SsgA minibinder: single edits and their predicted effects on binding

The target is SsgA, a sporulation and cell division protein from Streptomycetaceae.

Target sequence: MNGDRARRPVPDDVPVLRLVLKRVLEGCLRRPVRAEFRFDRDSPMVVSVALAPTRGPSVTWRIGRGLLYQGLFEESGEGRVQVWPALGREGGTAMLRLESRESSALLEVPVPPLAGWLEDTYAALPAEAELDALDWDGFVAGVLGGRRPTGEC

Starting design, a 71-residue minibinder: SLKERIKDAMLSIFEGLGLDGYEKFFDEYIKIAEEILKEEEDLKKIVERVLKAAKEIVKELLKSGFGESSQ

Co-folded model of the target and the binder:
Amino acid sequence: MNGDRARRPVPDDVPVLRLVLKRVLEGCLRRPVRAEFRFDRDSPMVVSVALAPTRGPSVTWRIGRGLLYQGLFEESGEGRVQVWPALGREGGTAMLRLESRESSALLEVPVPPLAGWLEDTYAALPAEAELDALDWDGFVAGVLGGRRPTGEC
Amino acid sequence: SLKERIKDAMLSIFEGLGLDGYEKFFDEYIKIAEEILKEEEDLKKIVERVLKAAKEIVKELLKSGFGESSQ
């Protein structure tokens, strides 16, 4: 649990973004999927995306914050998550492809609300501050630790 | 060994990122750390250089925009 000033939890919290996405299926079929986007200052490099069909359990993905934002404007992603702007939509829609070992999903995402929400996350914790969330003191201690107190000789 | 401690410390940083798919960046870091250990004998300078290199590698990873599923 973090201290008051270390997190600034009240004034800087970014509320959950709730959107209805469209899962693109074969034959031009599209189904609605509820999505909840969450940002946690303790893990600022990622965004959690909970995807729920109309019925059934949600599935949660952790997606790089930079990948998700960049992908709204230019093709991004080399792994299981790919994001790119949709052609012919004047930049109002992006595609999100999610591949697991068992399946893949292709989702249409509205750009303006998601871009605005991501910009709110960057206002709360800028990209250049993401490194500070990592335990660099522990890194240094780990490199130095385990050795006995050195004799001065 | 010092190399092993550097390796373990960096692995802990990557695990703290909460993303999968960092193996390429971990391998790159280890090569850089090995070069630093060949060039430097002063422990203080080694720590300073391996820390700086670790931060640069994480910046590279974050700029690459890799994402990964969990569940």

Every structure described here is modelled, and every effect on binding comes from a computed interface score rather than from an experiment.

The starting design serves as the first reference. The first edit is Ser69Glu, in the short strand near the binder's C-terminus. Ser69 rests against the target's Trp61. The edit exchanges a small polar side chain for a longer, negatively charged one. For Ser69Glu, binding to the target is predicted to be steady, and the reference stays as it is. Glu69 keeps the contact with Trp61, and the neighbouring Ser70 gains a side-chain hydrogen bond to the backbone of the target's Thr60. Keeping the Trp61 contact probably accounts for the small effect.

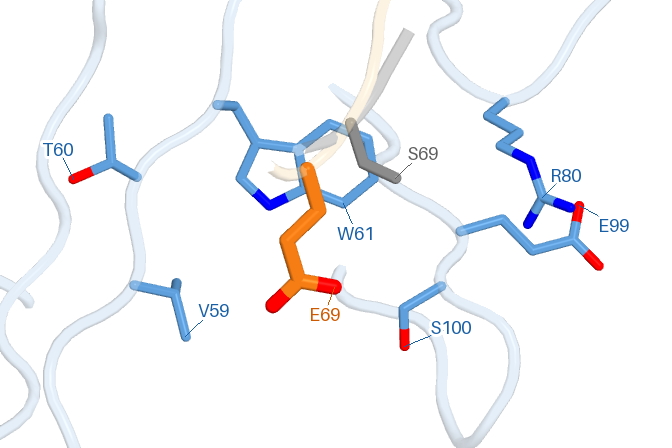
Close-up of Ser69Glu with the old side chain in gray, the new one in orange and target residues in blue, including Val59, Thr60, Trp61 and Arg80. Here and below, any dashes link polar atoms that lie close in one sampled model; some don't hold up in repeat predictions, and the text doesn't count them.

The next edit is Leu2Phe, at the start of the binder's first helix. Leu2 sits at the margin of the interface, with only a glancing contact to the target's Val143. Phenylalanine is also nonpolar, but larger and aromatic. Introduced into the binder, Leu2Phe gives a predicted affinity that is conserved, so the reference does not change. Phe2 does lie more firmly against Val143. That extra nonpolar contact seems to be worth little at this edge position.

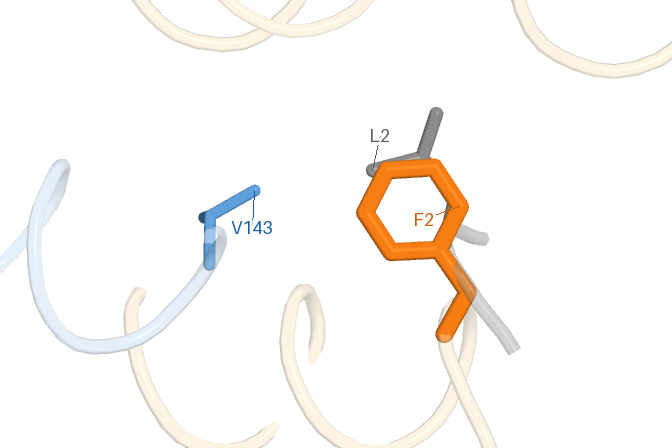
Close-up of Leu2Phe beside the target's Val143.

Ser69Pro returns to the strand position facing the target's Trp61. In the reference this residue is still serine, which touches that tryptophan. Proline has no polar side-chain group and is more rigid. Next to the reference, the Ser69Pro variant is predicted to bind the target equally well, and it is not carried forward. Pro69 maintains the contact with Trp61. As with glutamate, the preserved contact is a likely reason that the change matters so little.

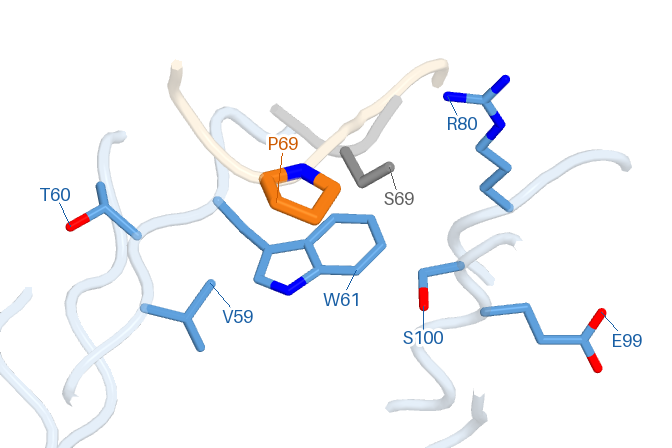
Close-up of Ser69Pro, with target residues including Val59, Thr60, Trp61 and Arg80.

Gly16Ile is near the end of the first helix. Gly16 has no side chain beyond a hydrogen and comes only marginally close to the target's Leu134. Isoleucine adds a bulky nonpolar group. For Gly16Ile, predicted binding to the target is steady, and the reference is kept. Ile16 makes slight contacts with Ser43, Arg62 and Leu134 of the target, while the binder's Ile13 loses its contact with the target's Phe139. The small gain and the loss may offset each other.

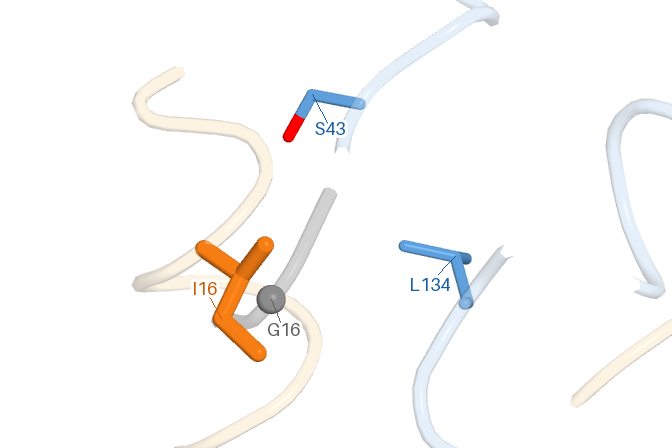
Close-up of Gly16Ile, with the target's Ser43 and Leu134.

Gln71Ser changes the last residue of the binder, in a loop. Gln71 lightly touches Val59 and Thr60 of the target, and serine is a shorter polar replacement. Introduced into the binder, Gln71Ser gives an affinity that is predicted to be conserved, leaving the reference unchanged. Ser71 has only a light contact with Val59. Since the original glutamine was making little contact, there was probably not much to lose.

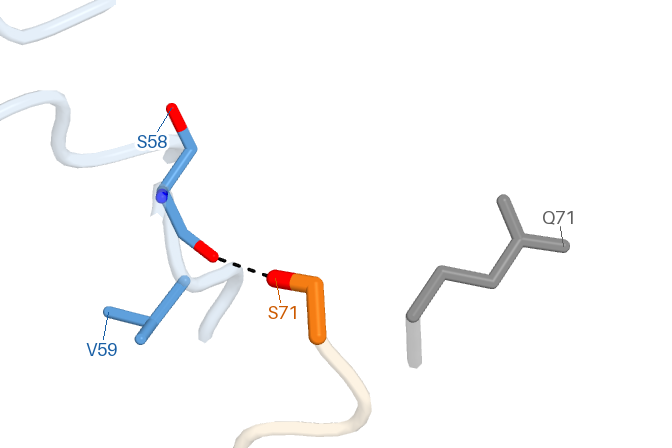
Close-up of Gln71Ser, with the old binder laid onto the new pose, near the target's Ser58 and Val59.

Ala54Asp moves to the third helix, in the middle of the interface. Ala54 is a small nonpolar residue set against two aromatic side chains of the target, Trp136 and Phe139. Aspartate is somewhat larger and carries a negative charge. Next to the reference, the Ala54Asp variant is predicted to bind the target far worse, and it is dropped. The model offers no reliable placement for this variant, so its contacts cannot be read. A likely reason is the cost of putting a charge against this nonpolar, aromatic surface.

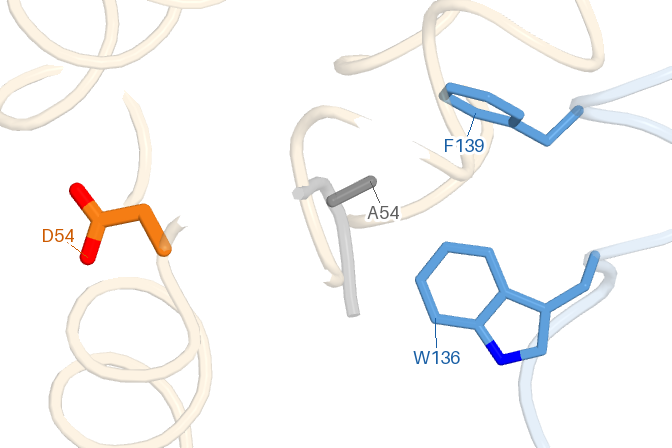
Close-up of Ala54Asp, with the variant laid onto the earlier design's pose, near the target's Trp136 and Phe139.

Phe66Glu lies in the loop between the third helix and the C-terminal strand. Phe66 is a large aromatic residue, yet it only grazes the target's Gly64 and Glu78. Glutamate is polar and negatively charged. For Phe66Glu, binding to the target is predicted to be higher, and this design becomes the reference. Glu66 itself has slight contacts with Gly79 and Arg80. Around it, new backbone-to-backbone hydrogen bonds link the binder's Ser64 to the target's Glu78 and Gly79, and the binder's Gly65 to Arg80. A negative side chain near the positive Arg80 is a plausible part of the benefit.

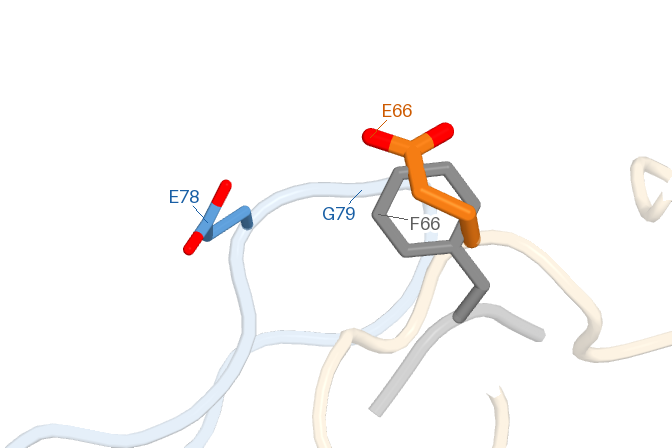
Close-up of Phe66Glu, with the old binder laid onto the new pose, near the target's Glu78 and Gly79.

With Glu66 now in the reference, the next edit is Glu68Phe, in the C-terminal strand. Glu68 has light contacts with Trp61, Arg62 and Arg80 of the target. Phenylalanine replaces its charge with an aromatic ring. Introduced into the binder, Glu68Phe gives a predicted affinity that is conserved, and the reference stands. Phe68 leans on Arg80, and its backbone pairs with that of Arg62 through a hydrogen bond. Why these added contacts bring no predicted gain is not clear from the model.

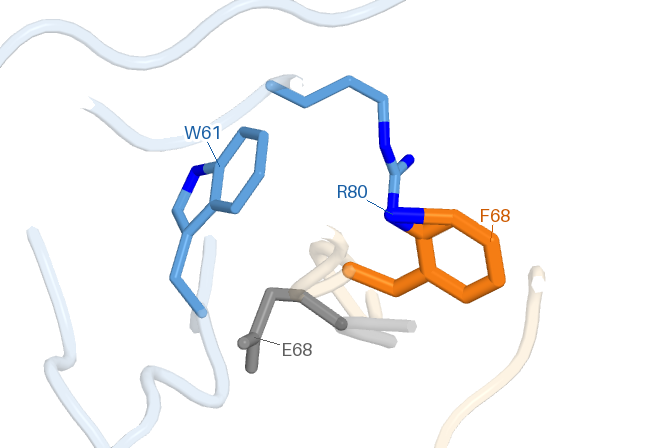
Close-up of Glu68Phe, with the old binder laid onto the new pose, near the target's Trp61 and Arg80.

Tyr29Ile is in the second helix, which is mostly away from the target. Tyr29 just reaches the target's Phe139. Isoleucine is smaller and lacks both the ring and the hydroxyl. Next to the reference, the Tyr29Ile variant is predicted to bind the target equally well, and it is not adopted. Ile29 has no lasting contact with the target. Elsewhere, the binder's Val47 picks up Val143 while Ala54 loses Phe139. The minor role of Tyr29 at the interface fits the lack of effect.

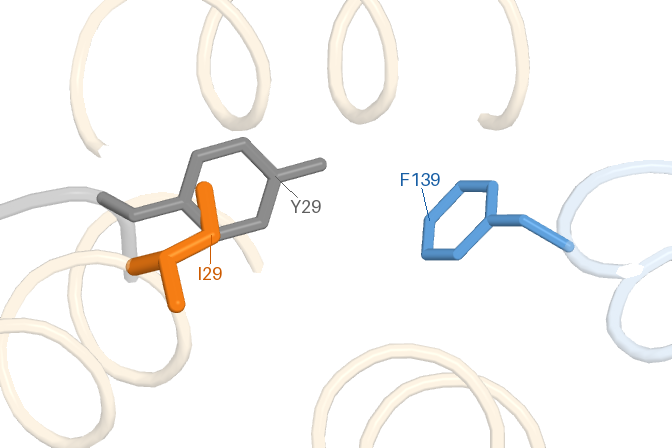
Close-up of Tyr29Ile near the target's Phe139.

Gly16Arg revisits the end of the first helix, where glycine only skims the target's Leu134. Arginine brings a long, positively charged side chain. For Gly16Arg, binding to the target is predicted to be lower, and the reference is retained. Arg16 actually makes a fuller contact with Leu134 than glycine did, so the contacts do not explain the drop.

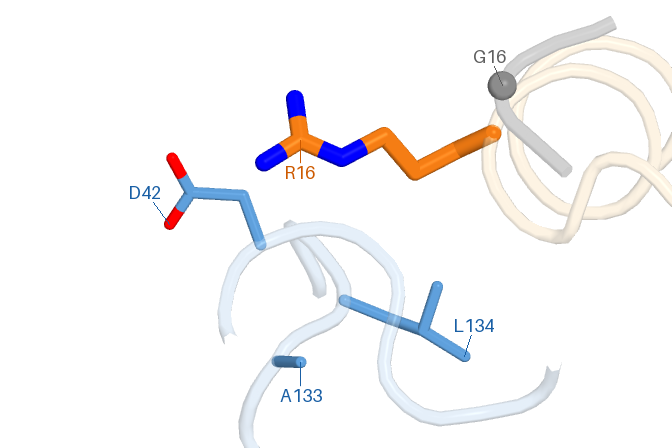
Close-up of Gly16Arg, with the target's Asp42, Ala133 and Leu134.

Ala54Phe tests the central position of the third helix with a large aromatic side chain. In the reference, Ala54 fits against the target's Trp136 and Phe139. Introduced into the binder, Ala54Phe gives an affinity that is predicted to be badly compromised, and the reference remains in place. Phe54 still meets Phe139 but no longer Trp136. The binder's Val47 gains Val143, while the backbone hydrogen bond from Leu17 to Arg62 disappears, as do those pairing Ser64 with Glu78 and Gly79. The added bulk probably does not fit here without disturbing the rest of the interface.

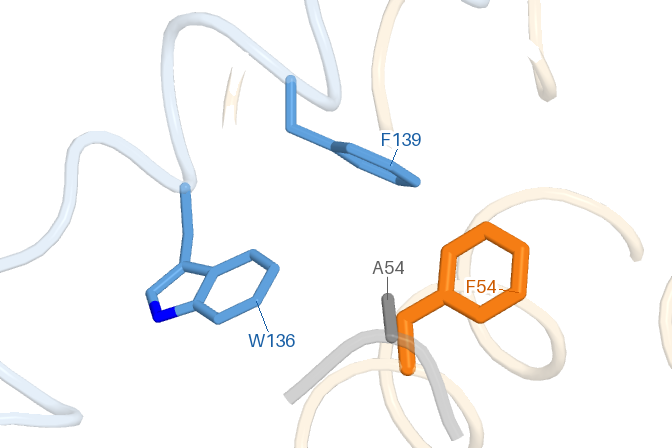
Close-up of Ala54Phe, with the target's Trp136 and Phe139.

Glu68Tyr is another aromatic replacement in the C-terminal strand. The glutamate has loose contacts with Trp61, Arg62 and Arg80 of the target, and tyrosine offers a ring with a hydroxyl. Next to the reference, the Glu68Tyr variant is predicted to bind the target equally well, so nothing is carried forward. Tyr68 settles against both Trp61 and Arg80. As with phenylalanine, the fuller contact does not translate into a predicted gain, and the model does not show why.

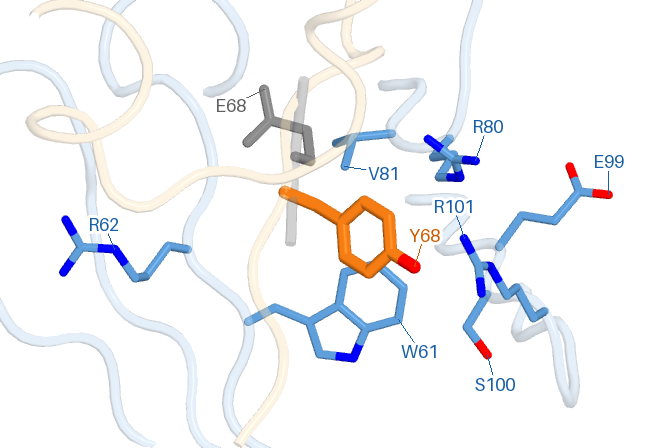
Close-up of Glu68Tyr, with target residues including Trp61, Arg62, Arg80 and Ser100.

Ala9Val is in the first helix, where Ala9 presses against the target's Phe139. Valine is still nonpolar but bulkier. For Ala9Val, binding to the target is predicted to be lower, and the edit is not kept. Val9 touches Gly142 as well as Phe139, and the side chain of Glu66 gains hydrogen bonds to the backbone of Gly79 and Arg80. Against that, Ile13 loses Phe139, Leu17 loses its backbone hydrogen bond to Arg62, and Ser64 loses its pairing with Glu78. The extra size may shift the helix enough to cost more than it brings.

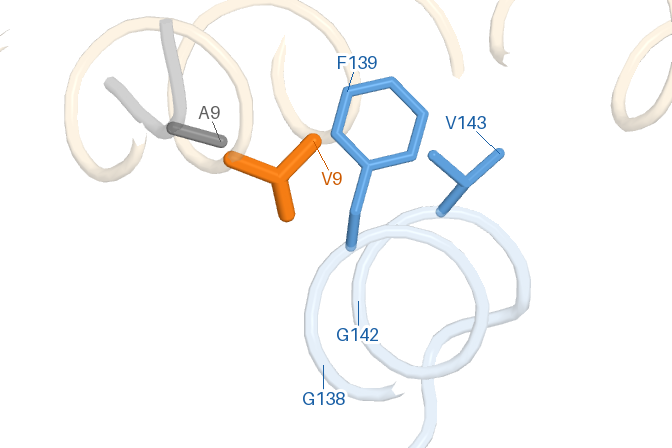
Close-up of Ala9Val, with the target's Gly138, Phe139, Gly142 and Val143.

Leu17Phe sits at the end of the first helix. Leu17 lies against Met45 and Leu134 of the target, and its backbone forms a hydrogen bond to Arg62. Phenylalanine keeps the nonpolar character but is larger. Introduced into the binder, Leu17Phe gives a predicted affinity that is compromised, and the reference is unchanged. Phe17 retains both nonpolar contacts but not the hydrogen bond to Arg62. The backbone pairing of Ser64 and Gly65 with Glu78, Gly79 and Arg80 is lost too. The larger ring is probably harder to accommodate without these losses.

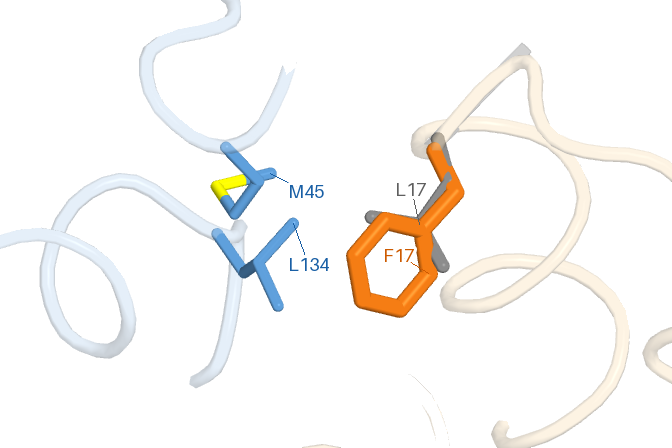
Close-up of Leu17Phe, with the target's Met45 and Leu134.

Lys63Met is near the end of the third helix. Lys63 makes only slight contact with Leu67 and Gly77 of the target. Methionine is similar in length but uncharged and nonpolar. Next to the reference, the Lys63Met variant is predicted to bind the target better, and it becomes the new reference, now carrying Phe66Glu and Lys63Met. Met63 lies closely against Gly66 and Leu67. A nonpolar side chain probably suits Leu67 better than a charged one.

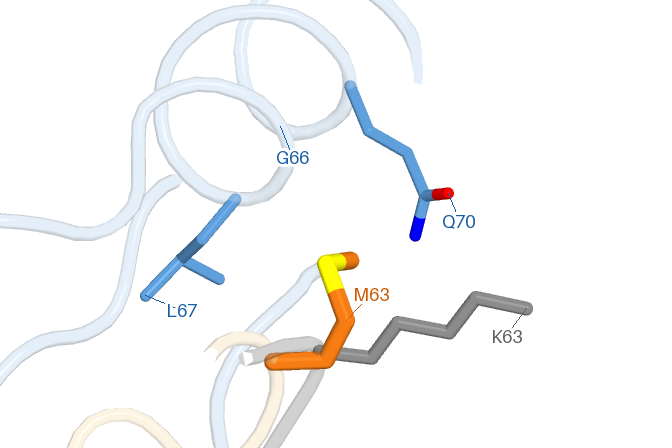
Close-up of Lys63Met, with the target's Gly66, Leu67 and Gln70.

Gly16Gln places a polar, uncharged side chain at the end of the first helix. The glycine there has only a faint contact with the target's Leu134. For Gly16Gln, binding to the target is predicted to be steady, and the reference holds. Gln16 rests against Leu134 and Asp135, and its side chain forms a hydrogen bond to the backbone of Asp135. These contacts yield no predicted gain, for reasons the model does not reveal.

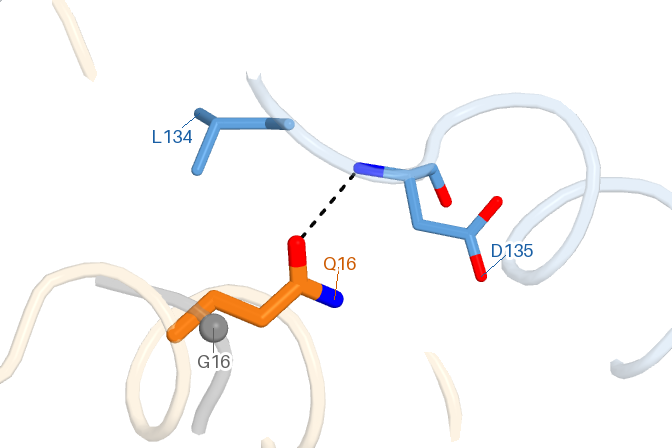
Close-up of Gly16Gln, with the target's Leu134 and Asp135.

Ala54Asp comes up again, this time in a binder that carries Glu66 and Met63. Ala54 still sits against the target's Trp136 and Phe139. Introduced into the binder, Ala54Asp gives an affinity that is predicted to be severely compromised, and the reference is kept. Once more the variant has no dependable modelled position from which to read contacts. The two edits already in the reference do not rescue it, which fits the idea that a charge is poorly suited to this nonpolar site.

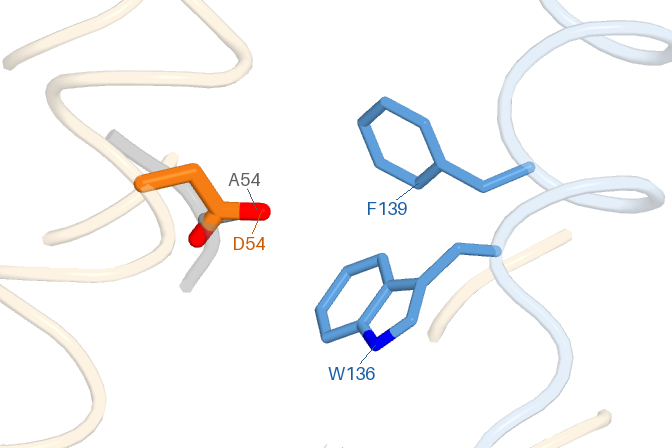
Close-up of Ala54Asp, with the variant laid onto the earlier design's pose, near the target's Trp136 and Phe139.

Glu68Lys reverses the charge in the C-terminal strand. Glu68 has light contacts with Thr60, Trp61, Arg62 and Arg80 of the target. Next to the reference, the Glu68Lys variant is predicted to bind the target better, and it replaces the reference. The backbone of Lys68 pairs with that of Arg62 through a hydrogen bond. That bond alone is not a sufficient explanation, because Phe68 formed it as well without a predicted gain. Nor does simple charge attraction account for the result, since the nearby Arg62 and Arg80 are also positive.

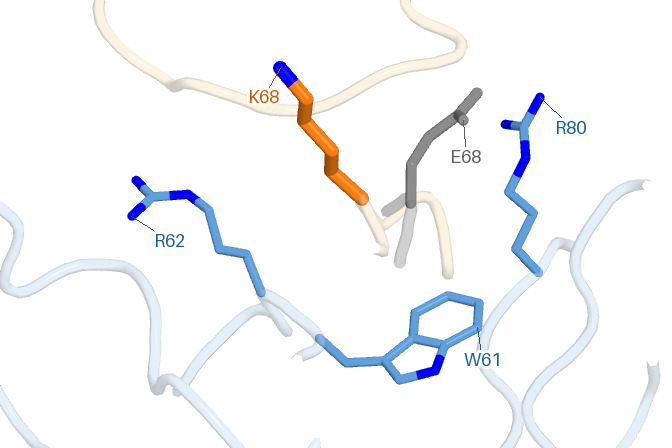
Close-up of Glu68Lys, with the target's Trp61, Arg62 and Arg80.

The best design overall is this last one, which combines Phe66Glu, Lys63Met and Glu68Lys. It is predicted to bind far better than the starting design.

Final design: SLKERIKDAMLSIFEGLGLDGYEKFFDEYIKIAEEILKEEEDLKKIVERVLKAAKEIVKELLMSGEGKSSQ

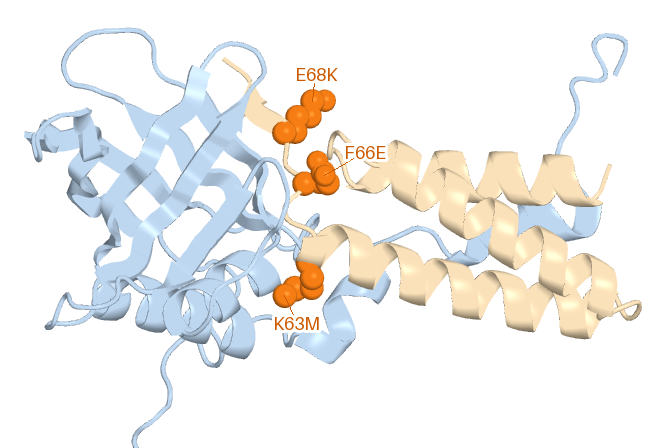
The whole final complex, with the target in pale blue, the binder in pale orange and the side chains that differ from the start as orange spheres.

For this target, the predictions favor a binder with a nonpolar core formed by its first and third helices. Ile6, Ala9, Met10, Ile13 and Leu17 on the first helix, and Leu43, Val47, Val50, Leu51 and Ala54 on the third, cover a target surface that includes Leu134, Trp136, Phe139, Val140, Val143 and Leu144. Size matters within this core. Position 54 favors a small nonpolar residue: both a charged aspartate and a bulky phenylalanine are predicted to be strongly harmful. Alanine is also favored over valine at position 9, and leucine over phenylalanine at position 17. At position 63, nonpolar methionine is preferred to lysine beside Gly66 and Leu67.

Around the C-terminal segment, the favored pattern is backbone pairing with the target, from Ser64 and Gly65 to Glu78 through Val81, and from Lys68 and Ser70 to Arg62 and Thr60. Glu66 suits the loop and forms a salt bridge with Arg80 in the final model. Lysine is favored at position 68, though the reason remains open, while phenylalanine and tyrosine there perform like glutamate.

Other positions are more tolerant. Position 69 accepts serine, glutamate or proline against Trp61, and the single edits tried at positions 2, 29 and 71 have little predicted effect. Position 16 accepts isoleucine or glutamine without benefit, but arginine is best avoided. More broadly, the predictions advise against adding charge or bulk at the centre of the helical core, and against assuming that a new contact will by itself improve binding.